# Mutations of a nanobody directed at a DUF6673 protein

The surface covered by the nanobody is a largely helical face of a DUF6673 domain-containing protein from Oscillospiraceae, where acidic, polar and hydrophobic side chains lie close together. All structures and binding effects described here are computed, not measured.

Target sequence: MSLYKFGNFEIEFDPTDVAFVEKYEFAVTKYQERITTVSKEGKASEVMMRICDIFYDVFDSLFGKGTSKKMFGKTNSVDLCAKALKQLANGMNDYSKTLELLPKGTVGSSAKGKK

Starting nanobody: QVQLVESGGGSVQAGGSLRLSCAASGVTLSKLNVGWFRQAPGKQREFVAAIGRLTGIKYYADSVKGRFTITRDNAKNTMYLQMDSLKPEDTAVYYCNAFQLDSSGTILQYWGQGTQVTVSS

Modelled complex:
């Protein structure tokens, strides 16, 4: 389990949960597609809102509708969204390292404090 | 020194088939999400297909489902796009792509140079 905090809001996820890993991989694929094709036309504020909406959809698809509202409240900040995505990506990539420690017959060396 | 090199593009009649290849060097494709995008003249680049690095699940755009098949040969560090039942609407430059959301929260990605596919009526 990895625990992440945004103000008083907390998210837990299990990077070893197969259903979650499948959702995550789909969300990353959709994120890459949308960020690659997002329209840069119009005012900077409109472009930033489109980018925020892409981030909101990542978190809402992974953790349920309304999650991005709880995480960010009234704030529409590309920087805050990027920082939140960094935390998620760190949690998922840390598990990949832990899997490399899984056993050649050794119990307890894997995922210290995260399983 | 990462290179993705597409091949297999060309001209074909509607209803025909083509197989695109994307050979990678300087990176191991089995450690990345891999996929294909395409861009028709005057249009935005669009998603075609991908394979997830963690699950091996294949994703397709609705417009190509049932006609296109993405595969990966890890021993050859190469991915493929089999395109069957081709339509004039499939005419585009096809790009192979490898990507990962890294620990910094950044999409690390590599693109090929593209290969032209032209489908005649």
């Amino acid at each position: 389990m990895s625990l992440y905090k945004f103000g008083n809001f907390e998210i837990e996820f299990d990077p070893t949960d197969v259903a979650f890993v499948e959702k995550y991989e789909f969300a990353v694929t959709k994120y890459q597609e949308r960020i690659t094709t997002v329209s840069k036309e119009g005012k900077a504020s409109e472009v930033m809102m489109r980018i925020c909406d892409i981030f909101y959809d990542v978190f809402d698809s992974l953790f349920g509708k309304g999650t991005s509202k709880k995480m960010f409240g009234k704030t529409n900040s590309v920087d805050l969204c990027a920082k939140a995505l960094k935390q998620l990506a760190n949690g998922m990539n840390d598990y990949s390292k832990t899997l490399e420690l899984l056993p050649k017959g050794t119990v307890g060396s894997s995922a210290k404090g995260k399983k | 020194q990462v290179q993705l090199v597409e091949s297999g593009g060309g001209s074909v009649q509607a209803g025909g088939s083509l197989r695109l290849s994307c050979a990678a060097s300087g990176v191991t494709l089995s450690k990345l999400n891999v996929g294909w995008f395409r861009q028709a003249p005057g249009k935005q680049r669009e998603f075609v297909a991908a394979i997830g690095r963690l699950t091996g699940i294949k994703y397709y755009a609705d417009s190509v489902k049932g006609r296109f098949t993405i595969t990966r040969d890890n021993a050859k560090n190469t991915m493929y796009l089999q395109m069957d039942s081709l339509k004039p609407e499939d005419t585009a430059v096809y790009y192979c792509n490898a990507f990962q959301l890294d620990s910094s929260g950044t999409i690390l990605q590599y693109w090929g140079q593209g290969t032209q596919v032209t489908v005649s009526s």

Numbering is sequential along each chain. Initially, the binder's CDR2 lies against target V21, E22, E25 and F26, while CDR3 covers target V28 to Q32 and reaches L85, A89 and N93. Framework residues F37 and F47 rest near target E33. Each mutant is built on, and compared with, the best design so far, called the baseline. All mutations are in the binder.

## L54D and S103K

Once L54D and S103K are introduced, the predicted interaction weakens sharply. In CDR2, L54 lies against target V21 and E25, its backbone hydrogen-bonded to E25; in CDR3, S103 only grazes the target around N90. The mutant has no reliable pose. An aspartate beside E25 may be repelled, although the lysine could also contribute.

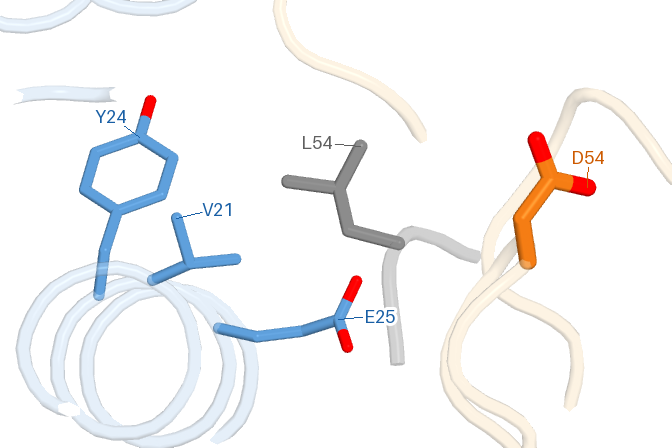
L54D on the baseline pose near target V21, Y24 and E25, with the old side chain gray, the new one orange and target residues blue. Here and below, any dashes link polar atoms that lie close in one sampled model; the description keeps to bonds found in a majority of the models.

## Y59D, S104T and Q109E

Taken together, Y59D, S104T and Q109E appear to disfavor binding in the model. The binder adopts a different pose, in which D59 keeps the tyrosine's contact with target F26 and adds a salt bridge to target K30. T104 remains marginal. Q109 of CDR3 loses its hydrogen bond to target Q32, and the replacing glutamate sits near target E33, where repulsion may offset the new bridge.

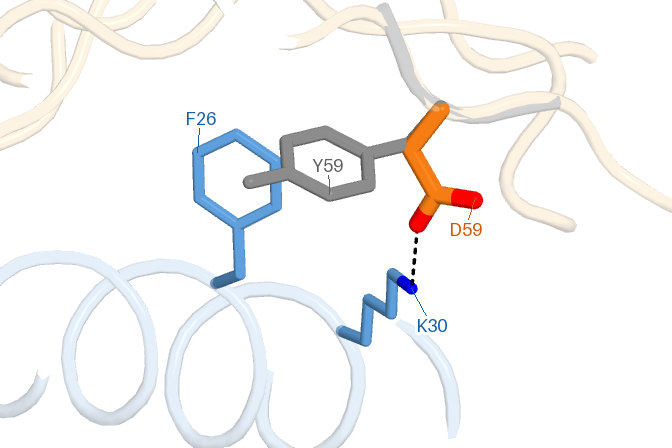
Y59D with target F26 and K30, the old binder laid onto the new pose.

## G52D, S103T and S104P

The combination of G52D, S103T and S104P is predicted to be highly detrimental to binding. All three original residues touch the target only lightly, yet the mutant cannot be placed with confidence. Aspartate at 52 would bring negative charge toward target E25, and proline may constrain CDR3; these effects cannot be separated.

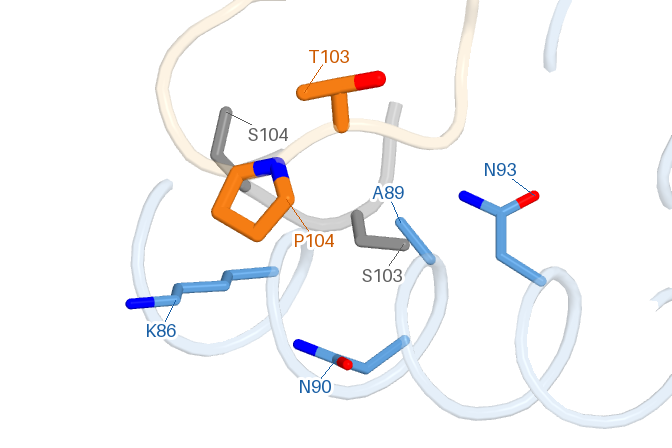
S103T and S104P on the baseline pose near target K86, A89, N90 and N93.

## T28D, Y59M and S104D

By the model's reckoning, the T28D/Y59M/S104D mutant is a stronger binder than the baseline. Whereas Y59 meets only target F26, the flexible methionine also reaches E25 and T29, a plausible source of the gain. D28 in CDR1 makes no lasting contact, and D104 just brushes target K86, whose charge it complements. Binder F99 gains target V28, while T55 loses its packing against E25. All three mutations are carried forward.

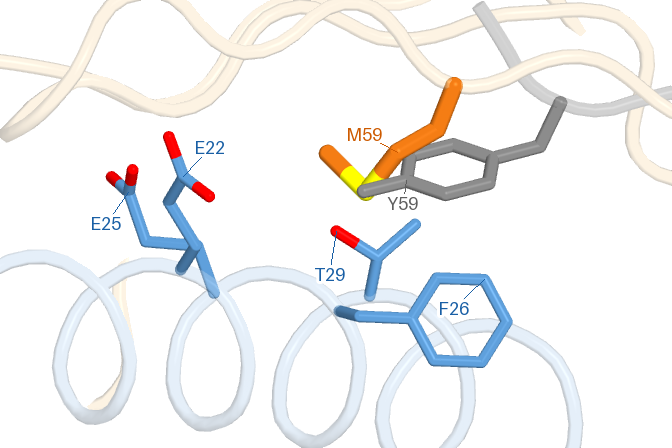
Y59M with target E22, E25, F26 and T29.

## A50V and I107F

The A50V/I107F mutant shows much poorer predicted binding. V50 in CDR2 now presses on target T29, which alanine hardly reaches, and F107 in CDR3 retains the isoleucine's partners, target Y31 and Q32. Binder S103 also packs against target N93. The contacts do not explain the loss, though the larger side chains may crowd the interface.

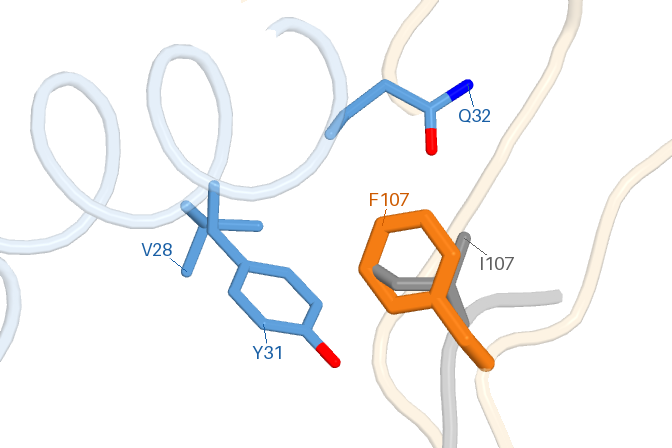
I107F with target V28, Y31 and Q32.

## G52A, L54T and I57L

With G52A, L54T and I57L in place, the modelled interaction weakens greatly. The pose shifts: A52 meets target E22 and F26, T54 trades target V21 and E25 for V18 and hydrogen bonds to E22, and L57 loses the isoleucine's contact with E22. Binder R53 gives up its hydrogen bonds to target E25 and N93. CDR2 thus seems to slip about one helical turn, away from its E25 anchor.

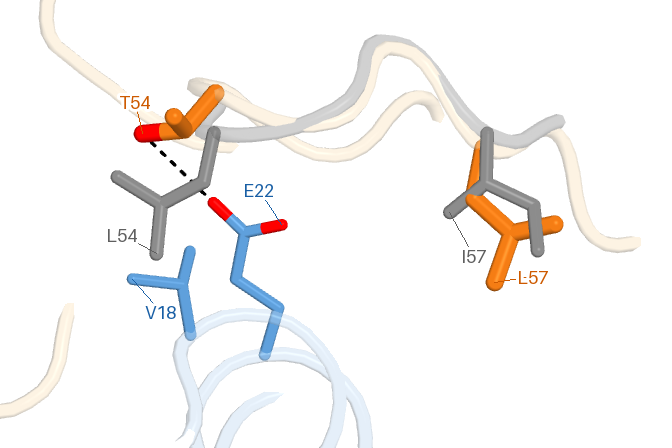
L54T and I57L with target V18 and E22, the old binder laid onto the new pose.

## L54K and S103T

As a pair, L54K and S103T appear to disfavor predicted binding strongly. The lysine forms no salt bridge with the nearby glutamates; in a shifted pose it lies on target V18, its backbone bonded to E22 instead of E25. T103 loses the serine's packing on target N90 and hydrogen bond to N93, and binder R53 and L101 also lose their bonds to N93. Both loops apparently loosen.

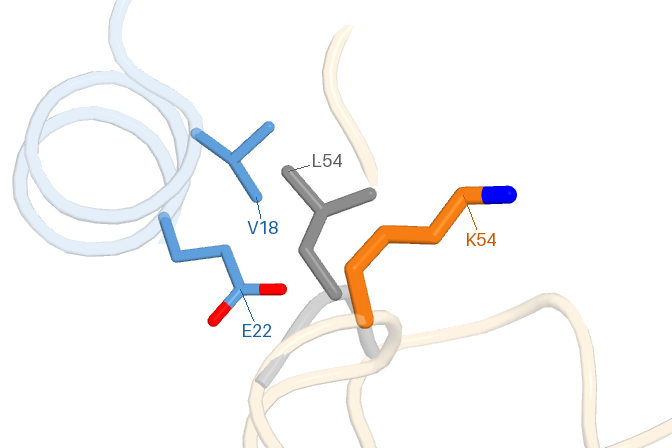
L54K with target V18 and E22, the old binder laid onto the new pose.

## L101H, S103R and G105W

L101H, S103R and G105W together appear very detrimental to computed binding. L101 of CDR3 occupies a hydrophobic patch formed by target V28, L85 and A89, whereas H101, in a different pose, moves to target E25. R103 scarcely reaches target N93. W105 gains broad contact with target V21, Y24, M92 and N93, but this apparently cannot replace what the leucine and serine provide.

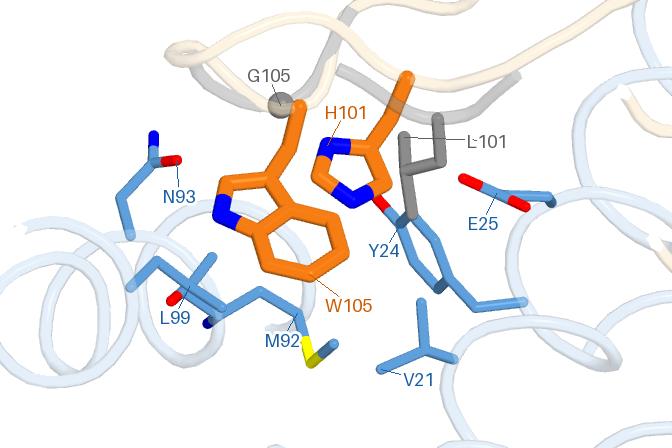
G105W and L101H with target V21, Y24, E25, M92 and N93, the old binder laid onto the new pose.

## I57H, M59K and D104W

The model makes the I57H/M59K/D104W mutant a far weaker binder than the baseline. The pose shifts, with H57 still on target E22 and W104 now resting on target K86. K59 keeps only target F26, dropping the methionine's contacts with E25 and T29. A charged side chain may suit this partly hydrophobic spot poorly, but its effect is not isolated.

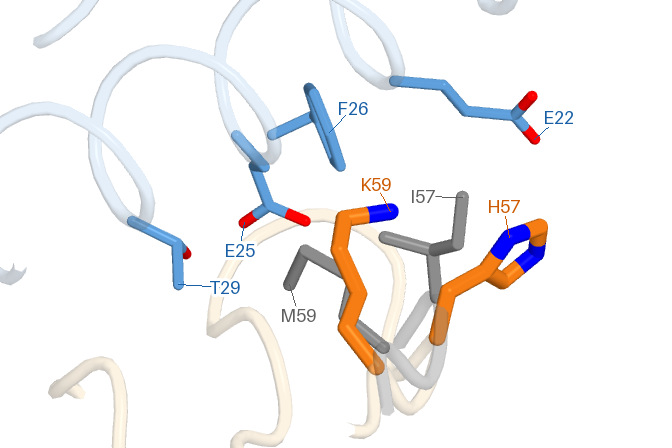
M59K and I57H with target E22, E25, F26 and T29.

## L54R, D104Y and Q109E

The L54R/D104Y/Q109E mutant shows markedly poorer binding in the prediction. No credible pose emerges, so any explanation rests on the baseline contacts. Arginine replaces the leucine lying against target V21, tyrosine removes an acid near target K86, and glutamate replaces the amide that hydrogen-bonds to target Q32.

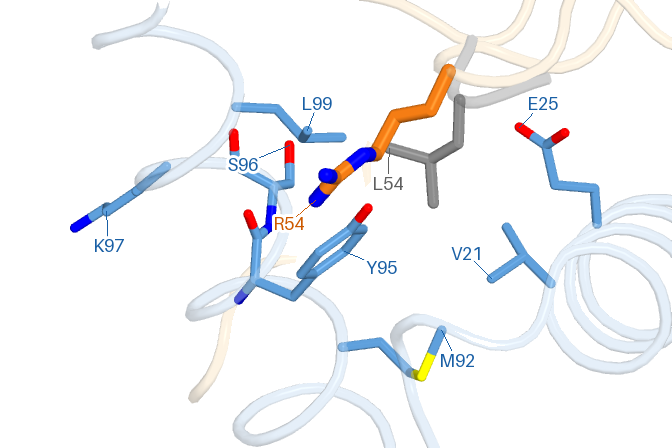
L54R on the baseline pose near target V21, E25, Y95 and S96.

## L54K, T55D and I57V

After L54K, T55D and I57V are introduced, the predicted interaction weakens severely. Again the pose is undetermined. In the baseline, L54 and T55 bond to target E25 through their backbones, T55 also through its hydroxyl, and I57 rests on target E22. Aspartate at 55 would swap a hydrogen-bond donor for a negative charge between these glutamates, a likely liability.

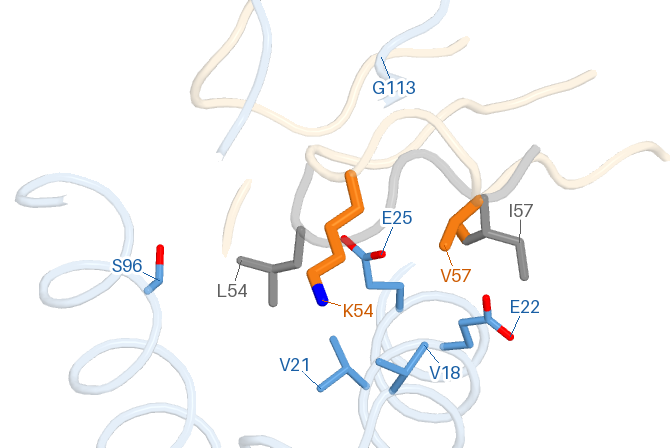
L54K and I57V on the baseline pose near target V21, E22 and E25.

## M59Y and I107L

Considered jointly, M59Y and I107L appear to favor binding in the model. The restored tyrosine covers target F26 and T29 but not E25, and L107 keeps target Y31 and Q32. Binder T55 regains packing on E25, and framework W111 reaches target T36. Some contacts lapse, including the hydrogen bond from binder S103 to target N93. Leucine may fit its site better, although the contacts single out neither mutation. Both enter the baseline.

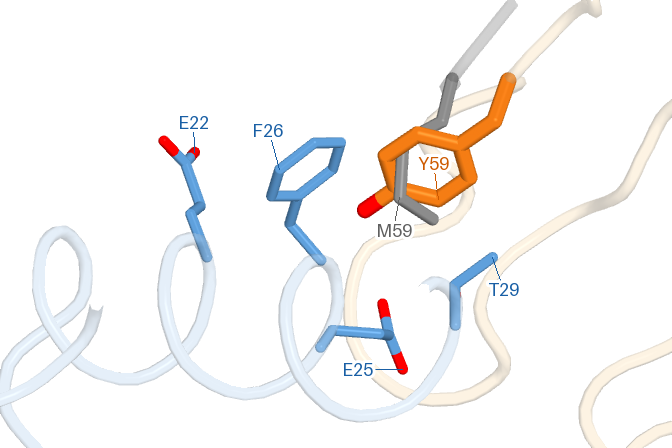
M59Y with target E22, E25, F26 and T29.

## N33M, L54V and T106I

The set N33M, L54V and T106I is expected to be highly detrimental to binding. M33 in CDR1 packs against target E25, which the asparagine only skims. V54 keeps target V21 and the backbone bond to E25 but loses the leucine's packing on that glutamate. I106, like the threonine, makes no stable contact. These modest changes do not account for so large a loss.

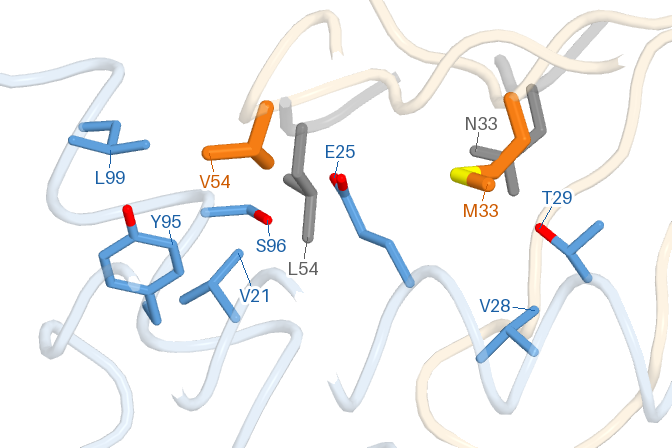
L54V and N33M with target V21, E25, V28 and T29.

## R53F, Y59A and D104Y

By computation, the R53F/Y59A/D104Y mutant is a weaker binder than the baseline. F53 preserves the arginine's bond to target E25, which is made by the backbone, and Y104 stays peripheral to target K86. A59 touches target F26 but no longer T29. That lost coverage may matter, despite small packing gains by binder T55, I57 and F99.

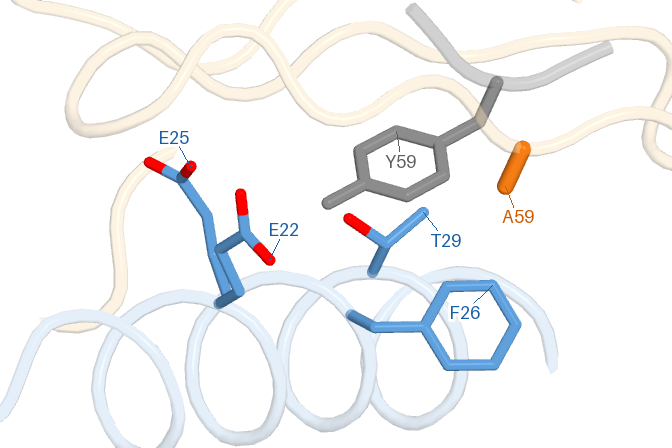
Y59A with target E22, E25, F26 and T29.

## L54R and T55I

The L54R/T55I mutant shows far poorer modelled binding. R54 forms a salt bridge with target E25, but the pose shifts, and the backbones of both mutated residues bond to target E22 instead. I55 lacks the threonine's hydroxyl and moves onto target V18, while binder L107 leaves target Y31. A salt bridge seems a poor substitute for the original hydrogen bonds around E25.

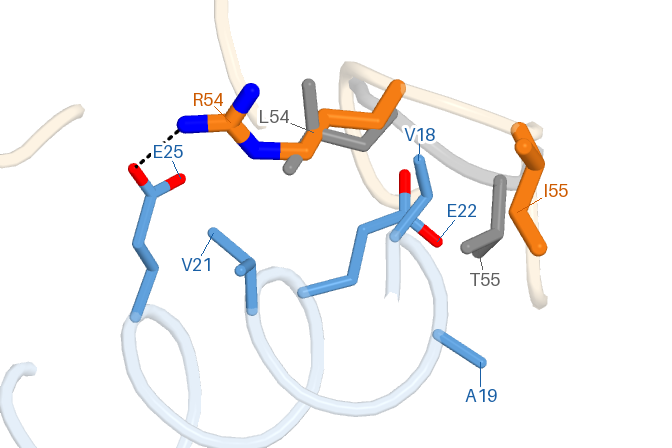
L54R and T55I with target V18, V21, E22 and E25, the old binder laid onto the new pose.

## G52A, R53Q and L54V

Once G52A, R53Q and L54V are introduced, the predicted interaction strengthens. A52 adds packing against target E25, while Q53 relinquishes the arginine's backbone bond to it. V54 keeps its own bond to E25 and turns from target V21 toward Y95 and S96; binder T55 picks up V21. G52A and L54V each appeared earlier in unfavorable combinations, so their value probably depends on the accompanying residues. All three mutations are retained.

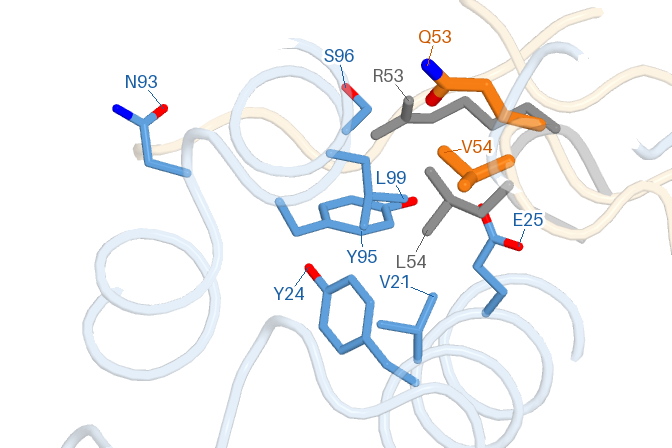
L54V and R53Q with target V21, E25, Y95 and S96.

## F99L and L107P

Taken together, F99L and L107P appear to disfavor computed binding heavily. In a shifted pose, L99 of CDR3 exchanges target T29 for Y31 while keeping Q32, and P107 makes only glancing contact with target Y31 and A82. Binder V54 loses target Y95, and S103 its backbone bond to target N90. Shrinking both side chains and stiffening the loop may unseat CDR3, with effects reaching CDR2.

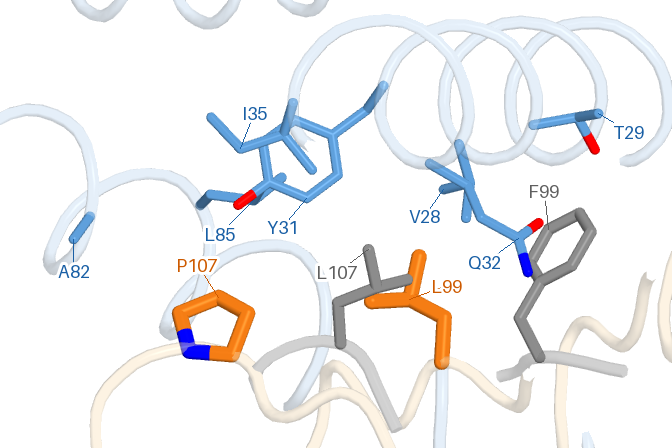
F99L and L107P with target T29, Y31, Q32 and A82.

## Q53R, V54I and L107I

In combination, Q53R, V54I and L107I appear strongly detrimental to predicted binding. R53 hydrogen-bonds to target E25 and S96, but I54 leaves target Y95 and S96 for V21 and E25. I107 keeps target Y31 alone, and binder Q109 also loses its packing on target Q32. Reduced coverage of Y95 and Q32 may outweigh the added bonds.

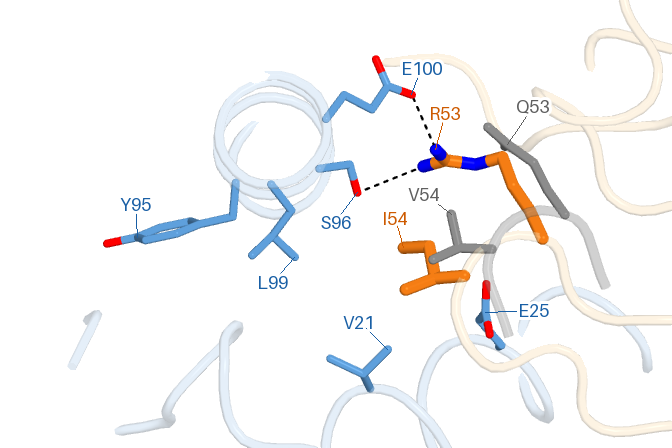
V54I and Q53R with target V21, E25, Y95 and S96.

## Resulting design and target preferences

The best design overall is the G52A/R53Q/L54V mutant, which also carries T28D, S104D and I107L. It has a confidently modelled interface and is predicted to bind far better than the starting nanobody.

Final sequence: QVQLVESGGGSVQAGGSLRLSCAASGVDLSKLNVGWFRQAPGKQREFVAAIAQVTGIKYYADSVKGRFTITRDNAKNTMYLQMDSLKPEDTAVYYCNAFQLDSDGTLLQYWGQGTQVTVSS

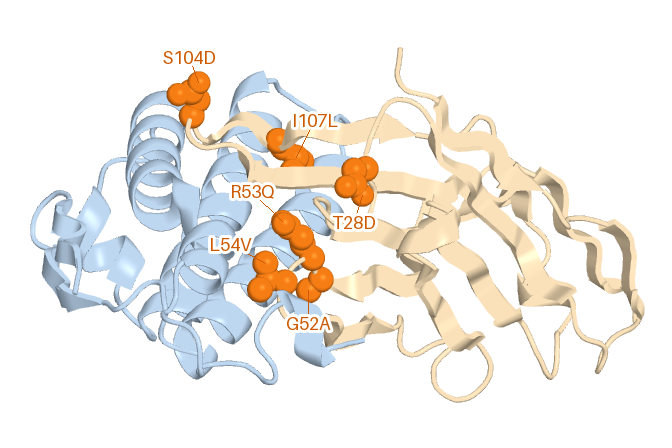
The final complex, with the target pale blue, the binder pale orange and side chains that differ from the start as orange spheres.

The predictions favor a CDR2 anchored on target E25 by the backbones of residues 54 and 55 and the hydroxyl of T55. Position 54 suits an aliphatic side chain, best of all valine alongside A52 and Q53, where it reaches target Y95 and S96. I57 covers target E22, and position 59 favors a large uncharged residue, tyrosine or methionine, spanning target F26 and T29.

In CDR3, the favored arrangement places F99 on target T29 and Q32, L101 on the V28/L85/A89 patch, and L107 on Y31 and Q32. The neutral amides of binder N97 and Q109 hydrogen-bond to target Q32, and the small S103 fits beside target N90 and N93. Framework F37, Q44, F47 and W111 extend the interface across target Q32 to T37.

Because mutations are tested in groups, these preferences remain inferences. The predictions argue against charge of either sign at 54 or 59, acids at 52, 55 or 109, larger residues at 103, proline in CDR3, and new contacts that come at the price of moving CDR2 off target E25.